A single tyrosine, the only aromatic residue in the binding site, stands on a helix of the target, a response regulatory domain-containing protein. Isoleucines and a lysine share the helix, and several acidic residues lie in the neighbouring loops.

Target sequence: MTGKTIWVIDDDPIYQIIMKKIILKSDIFSSNTSFHNGKEAIDMLKKIILDNGSFPDIILLDIEMPVLDGWGFMEEIMLLKSQIYTNIQIYISSSSIAIEDKERAKNNPCISGYMCKPVTLNDLTKIAN

Starting nanobody (VHH) sequence: QVQLQESGGGLVQPGGSLRLSCAASGGSSRIFILSWVRQAPGEGREWVSSIIPDRDLTFYADSVKGRFTIARDNVKNTLYLLMDSLKSDDTAVYYCAKTDYSTSTPTITHWGQGTQVTVSS

This is the structural model for those sequences.
């Protein structure tokens, strides 16, 4: 266990259960936290800023979610960027392989990468190194 | 259009065994997750087991681990749940579900109509 922390932001409850088990099996992360939409995650980031708490090391971010989607989440995090003094690695995790979405992710300097769902143990090992 | 049909439920004594089947038709997604989810009377839905066929990975809820086995026959396009050492707590309607990671639409979960499993002495 490396002590890194990971967030999974995804509205699919079955996927959240499966990702939790894959993350635990990896034995890489000291904690994982699930959010069911972008707003829940942004609200937690704002609370961390106010409380001088610890930010996650890695975020796996789904694009298509209710309330606040993955692109809306990225817009919100960019507004908070000056108050987030750690380097959060954000990966887009999507069932879509649309070229338009991949290019949009590639052109955003705040996005560390793009992965197709379902994310695998090998994917987690790669992003943790 | 994805269609899912469960079968194999019934009345069984504690310690008994059942095999549930879910025949799937329609859909053309290469990447998907197949799941069993159950619902006891007056309760919410409880995830039981999942399989990711493309990755050859299976997952189980702690409450059924070691007693239930999920399997898929790719030729028949049929999902199975082999249930051994059944307990009264396993009494529920069992649904199969397919979460489809299609490239052209949002992620959608398709549900069957359910099959009743009753564990009673």
């Amino acid at each position: 266990m490396t002590g890194k922390t990971i967030w999974v932001i995804d509205d699919d409850p079955i996927y959240q259960i499966i990702m939790k088990k894959i993350i635990l099996k990896s034995d890489i992360f000291s904690s994982n936290t699930s959010f069911h939409n972008g707003k829940e995650a942004i609200d937690m980031l704002k609370k961390i800023i106010l409380d001088n708490g610890s930010f996650p090391d890695i975020i796996l971010l789904d694009i298509e979610m209710p309330v606040l989607d993955g692109w809306g989440f990225m817009e919100e995090i960019m507004l908070l960027k000056s108050q987030i003094y750690t380097n959060i690695q954000i990966y887009i995790s999507s069932s879509s392989i649309a070229i338009e979405d991949k290019e949009r992710a590639k052109n955003n300097p705040c996005i560390s990468g793009y992965m197709c769902k379902p994310v695998t143990l090998n994917d987690l090992t790669k992003i943790a190194n | 259009q994805v269609q899912l049909q469960e079968s194999g439920g019934g009345l069984v004594q504690p310690g008994g065994s059942l095999r549930l089947s879910c025949a799937a038709s329609g859909g053309s997604s290469r990447i998907f997750i197949l799941s069993w989810v159950r619902q006891a009377p007056g309760e919410g839905r409880e995830w039981v087991s999942s399989i990711i066929p493309d990755r050859d990975l299976t997952f189980y809820a702690d409450s059924v681990k070691g007693r239930f086995t999920i399997a898929r026959d790719n030729v028949k396009n049929t999902l199975y749940l082999l249930m051994d050492s059944l307990k009264s707590d396993d009494t529920a309607v069992y649904y199969c579900a397919k979460t489809d990671y299609s490239t052209s639409t949002p992620t959608i979960t398709h549900w069957g109509q359910g099959t009743q499993v009753t564990v009673s002495s």

Residues are numbered sequentially along each chain, not by an antibody scheme. All structures here are computed, and the effect of each edit is inferred from the predicted interface rather than measured. Each mutant is made from and compared with the reference, the best design so far, which at first is the starting nanobody.

## Mutant 1: position 59

The binder bearing Phe59 to Met, in CDR2, is predicted to engage the target less tightly than the reference does. Phe59 lies against Ile18, Lys21 and Ile22 of the target helix, whereas the mutant cannot be placed reliably. A rigid ring may cover this surface better than a flexible chain.

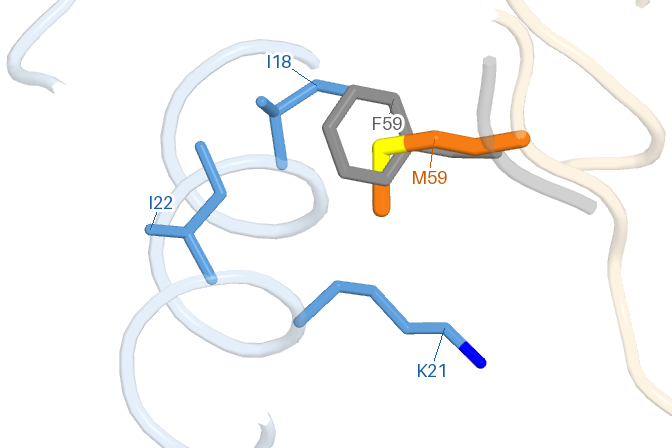
Phe59 to Met beside target Ile18, Lys21 and Ile22, with the old side chain gray, the new one orange and target residues blue. Only one of the repeated predictions is pictured each time, with dashes for its possible hydrogen bonds; the discussion ignores those that don't recur across predictions.

## Mutant 2: rearranged charges

Arg55 to Ser, Ser102 to Arg, Pro106 to Glu and Thr107 to Ser together amount to a predicted loss for binding. In the reference, Arg55 meets target Thr120, Pro106 rests on target Glu64, and Thr107 hydrogen-bonds to target Ser95. The mutant's position is uncertain, so repulsion between the new glutamate and Glu64 is only one possible cause.

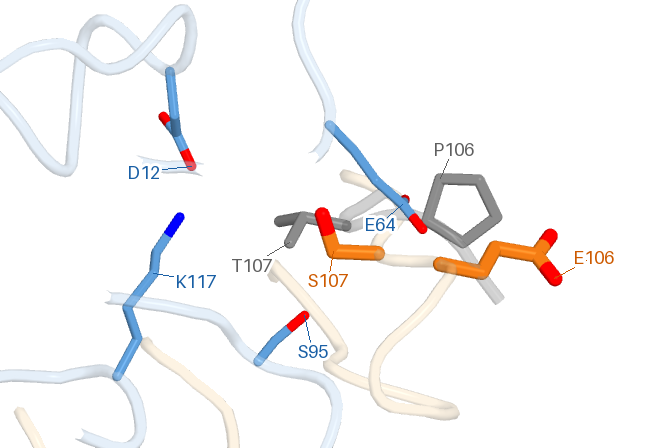
Thr107 to Ser and Pro106 to Glu, overlaid on the reference pose near target Glu64 and Ser95.

## Mutant 3: a shorter side chain at 33

With Ile33 to Val, in CDR1, the modelled grip on the target loosens. Ile33 touches target Ile18, and no dependable pose emerges with valine. Valine keeps the branching but has one carbon fewer, so it may fall short of the helix.

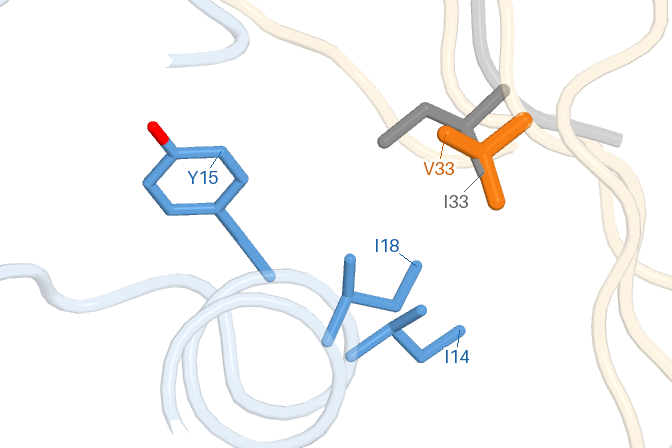
Ile33 to Val near target Ile14, Tyr15 and Ile18.

## Mutant 4: position 101

With Tyr101 to Leu, in CDR3, the predicted interaction gains greatly in strength over the reference. The tyrosine lies against target Tyr15, Ser95 and Lys117. Leucine keeps Tyr15 and Lys117, adds Pro118, and hydrogen-bonds to Ser95 through its backbone. Elsewhere, binder Ile33 reaches target Ile14, binder Thr107 reaches target Asp12, and binder Arg55 trades target Thr120 for Pro118. The smaller nonpolar side chain probably seats better between helix and loop. This mutant becomes the reference.

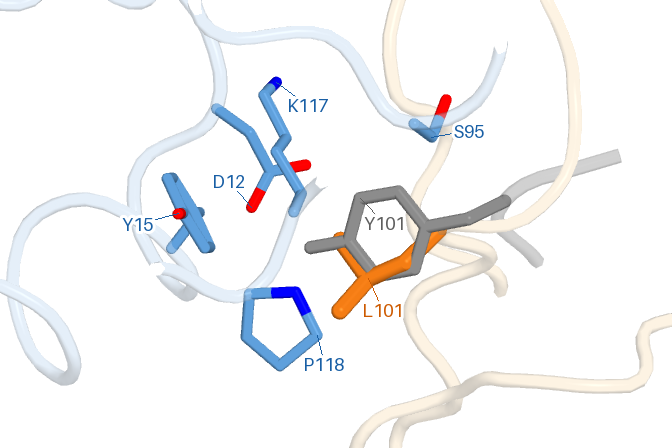
Tyr101 to Leu among target Tyr15, Ser95, Lys117 and Pro118.

## Mutant 5: CDR2 and CDR3 together

With Arg55 to Tyr, Ser102 to Gly, Thr107 to Leu and Ile108 to Lys, the interface is predicted to bind better. Where Ile108 only grazes target Asp12, Lys108 forms salt bridges with target Asp11 and Asp62 and hydrogen-bonds to the backbone of Glu64, despite the like charge of target Lys117 nearby. Tyr55 covers target Thr120 as well as Pro118.

In exchange, position 107 gives up target Asp12 and a hydrogen bond to Lys117, and binder Ile33 leaves target Ile18. The salt bridges plausibly outweigh these losses, although no edit is isolated. All four carry forward into the new reference.

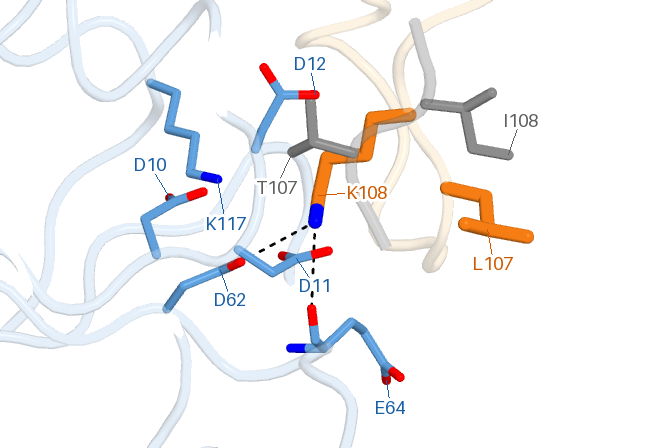
Ile108 to Lys and Thr107 to Leu near target Asp11, Asp12, Asp62, Glu64 and Lys117.

## Mutant 6: a ring at 33

The Ile33 to Tyr mutant shows sharply reduced predicted binding. Tyrosine keeps isoleucine's contacts with target Ile14 and Tyr15, adds Ile18, and hydrogen-bonds to Asp12 and the Tyr15 backbone. However, binder Leu101 loses target Tyr15, Lys117 and Pro118 to binder Phe32. The ring seems to gain its local contacts by disturbing more valuable packing.

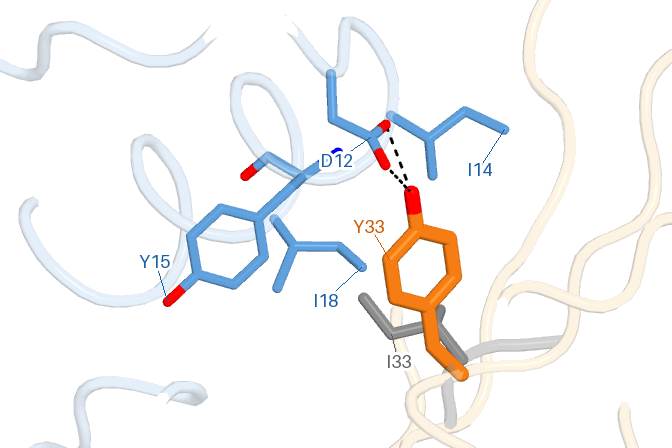
Ile33 to Tyr beside target Asp12, Ile14, Tyr15 and Ile18.

## Mutant 7: facing the helix

The binder bearing Ile33 to Val, Ser50 to Leu, Phe59 to Met and Thr99 to Leu is expected to engage the target far less tightly than the reference does. No trustworthy complex is modelled. The edits at 33 and 59 each fare poorly alone, and the leucines may crowd target Ile14, which the smaller Ser50 and Thr99 only brush.

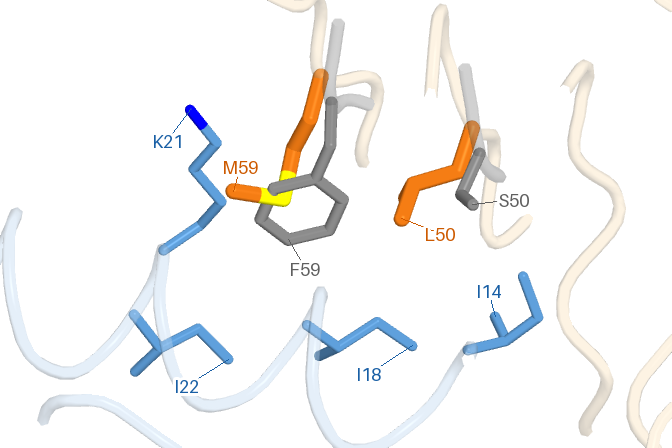
Phe59 to Met and Ser50 to Leu near target Ile14, Ile18, Lys21 and Ile22.

## Mutant 8: position 35

Ser35 to Val, in CDR1, is a large predicted loss for binding. The serine hardly meets target Ile14 and the mutant has no settled pose, so the contacts do not explain the result. Perhaps a branched side chain disturbs the binder's own packing.

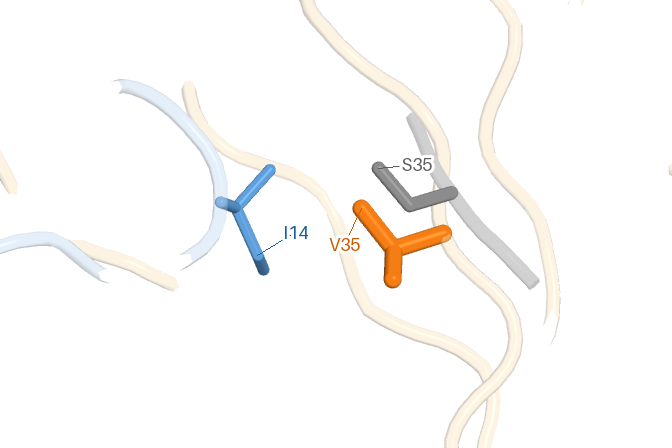
Ser35 to Val near target Ile14.

## Mutant 9: positions 59, 101, 103 and 107

With Phe59 to Leu, Leu101 to Ile, Thr103 to Asn and Leu107 to Tyr, the computed grip loosens. Position 59 loses target Ile22 and position 101 loses target Tyr15, although binder Ile33 regains target Ile18. Asn103 keeps a backbone hydrogen bond to target Ser95, and Tyr107 stays peripheral. Thinner nonpolar packing is a likely cause.

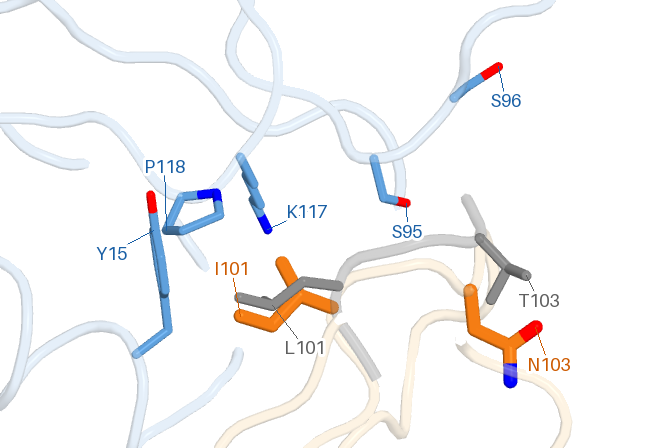
Leu101 to Ile and Thr103 to Asn near target Tyr15, Ser95, Lys117 and Pro118.

## Mutant 10: smaller residues at 103 and 106

With Thr103 to Gly and Pro106 to Ala, the predicted interaction keeps about the strength of the reference. Position 103 bonds to target Ser95 through its backbone, which glycine can do too. Ala106 loses proline's contact with target Glu64, apparently at little cost. Neither edit is kept.

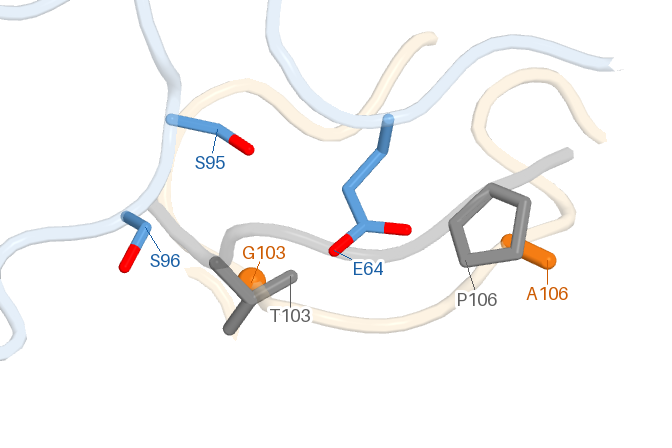
Thr103 to Gly and Pro106 to Ala near target Glu64, Ser95 and Ser96.

## Mutant 11: three rings and an arginine

With Ile33 to Phe, Ser35 to Tyr, Leu101 to Tyr and Thr105 to Arg, the interface is predicted to bind far worse. Ile33 and Leu101 both meet target Tyr15 in the reference, while the mutant finds no convincing placement. Excess bulk is a reasonable inference, since single edits at 33, 35 and 101 each disfavor a larger residue.

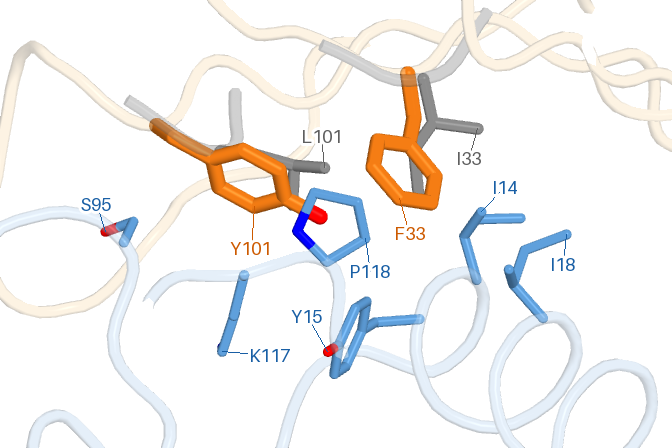
Leu101 to Tyr and Ile33 to Phe, overlaid on the reference pose near target Ile14, Tyr15 and Pro118.

## Mutant 12: aliphatic exchanges and a glycine

The mutant with Ile33 to Leu, Leu101 to Ile, Ser104 to Gly and Lys108 to Val shows greatly reduced predicted binding. Its pose is unresolved. Valine cannot replace lysine's salt bridges to target Asp11 and Asp62, though reshaping the two side chains on target Tyr15 may also contribute.

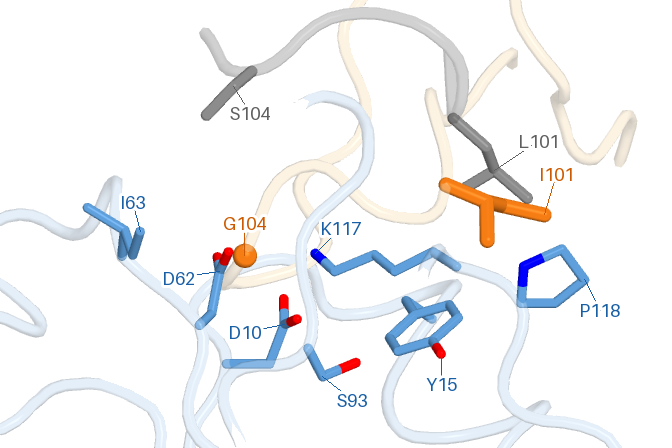
Leu101 to Ile and Ser104 to Gly, overlaid on the reference pose near target Tyr15, Asp62 and Lys117.

## Mutant 13: position 108

The binder bearing Lys108 to Tyr is predicted to engage the target much less tightly than the reference does. This edit alone leaves no reliable pose. A neutral ring cannot pair with target Asp11 and Asp62 as lysine does, which suggests that the acidic patch favors a positive charge on a long, slender chain.

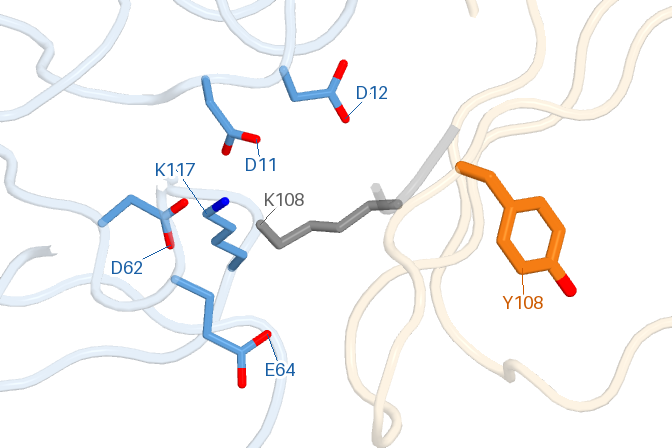
Lys108 to Tyr near target Asp11, Asp12, Asp62 and Glu64.

## Mutant 14: positions 102 and 106

Gly102 to Ser with Pro106 to Leu is a predicted gain for binding. Proline touches only target Glu64, whereas leucine extends over Glu64, Met65 and Pro66, and binder Ile33 recovers target Ile18. Position 102 merely skims target Ser95 either way, so the broader packing is the likelier cause, although serine might also stiffen the loop. Both edits pass into the new reference.

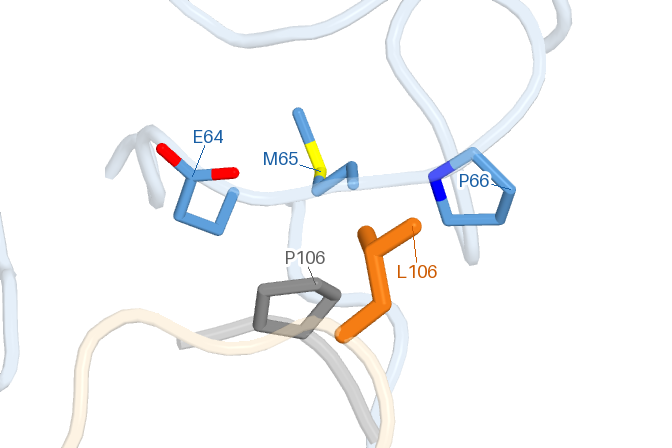
Pro106 to Leu beside target Glu64, Met65 and Pro66.

## Mutant 15: four edits in CDR3

With Thr99 to Ala, Leu101 to Ile, Thr103 to Gly and Ser104 to Gly, the modelled grip loosens markedly. The binder shifts, and the glycines form backbone hydrogen bonds with target Ser96 and Lys117. Position 101 loses target Tyr15, binder Ile33 loses target Ile14 and Tyr15, and binder Leu106 exchanges target Met65 for Asp12 and Tyr15. Adjacent glycines may let the loop rearrange at the expense of nonpolar packing.

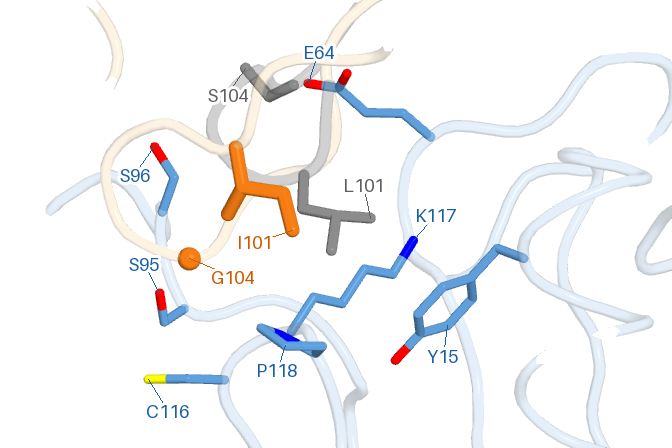
Leu101 to Ile and Ser104 to Gly near target Tyr15, Ser96, Lys117 and Pro118.

## Mutant 16: all three CDRs

With Ile31 to Lys, Tyr55 to Ile, Phe59 to Met and Lys108 to His, the predicted interaction loses strength against the reference. Ile55 and Met59 keep their predecessors' partners, and Lys31 adds a hydrogen bond to the backbone of target Lys117. But histidine, shorter and mostly neutral, forfeits the salt bridges at 108, and target Lys21 loses its bonds to binder Tyr60 and Asp62. These missing polar links probably account for the decline.

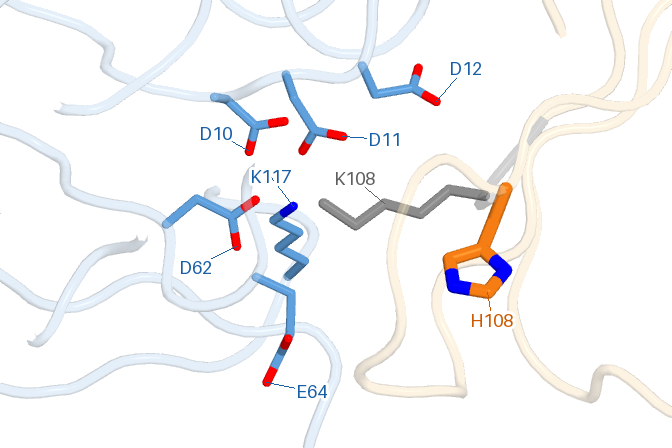
Lys108 to His near target Asp11, Asp12, Asp62 and Glu64.

## What the target favors

Mutant 14 is the best design overall, with predicted binding far better than that of the start. Its net edits are Arg55 to Tyr, Tyr101 to Leu, Pro106 to Leu, Thr107 to Leu and Ile108 to Lys, and its interface is modelled with confidence.

Final sequence: QVQLQESGGGLVQPGGSLRLSCAASGGSSRIFILSWVRQAPGEGREWVSSIIPDYDLTFYADSVKGRFTIARDNVKNTLYLLMDSLKSDDTAVYYCAKTDLSTSTLLKTHWGQGTQVTVSS

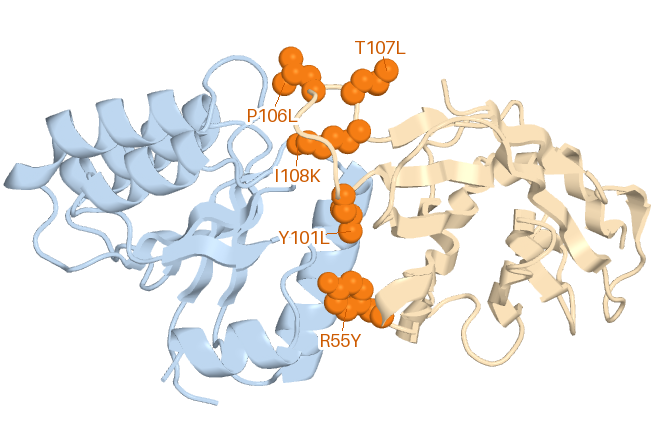
The final complex, with the target pale blue, the binder pale orange and side chains that differ from the start as orange spheres.

The predictions favor closely fitted nonpolar side chains on the binder: isoleucine at 33 against target Ile14, Tyr15 and Ile18, phenylalanine at 59 farther along the helix, and leucine at 101 among target Tyr15, Lys117 and Pro118. They also favor lysine at 108, paired with target Asp11 and Asp62. Binder Leu106 and Tyr55 extend the packing, though neither is tested alone, and polar links to target Lys21 and Ser95 complete the interface.

They disfavor shortening or enlarging position 33, adding bulk at 35, replacing the ring at 59, placing tyrosine at 101 and removing the charge at 108. Isoleucine at 101 and paired glycines at 103 and 104 also look unpromising, though they appear only alongside other edits. On this target, extra hydrogen bonds are not predicted to make up for lost packing around Tyr15.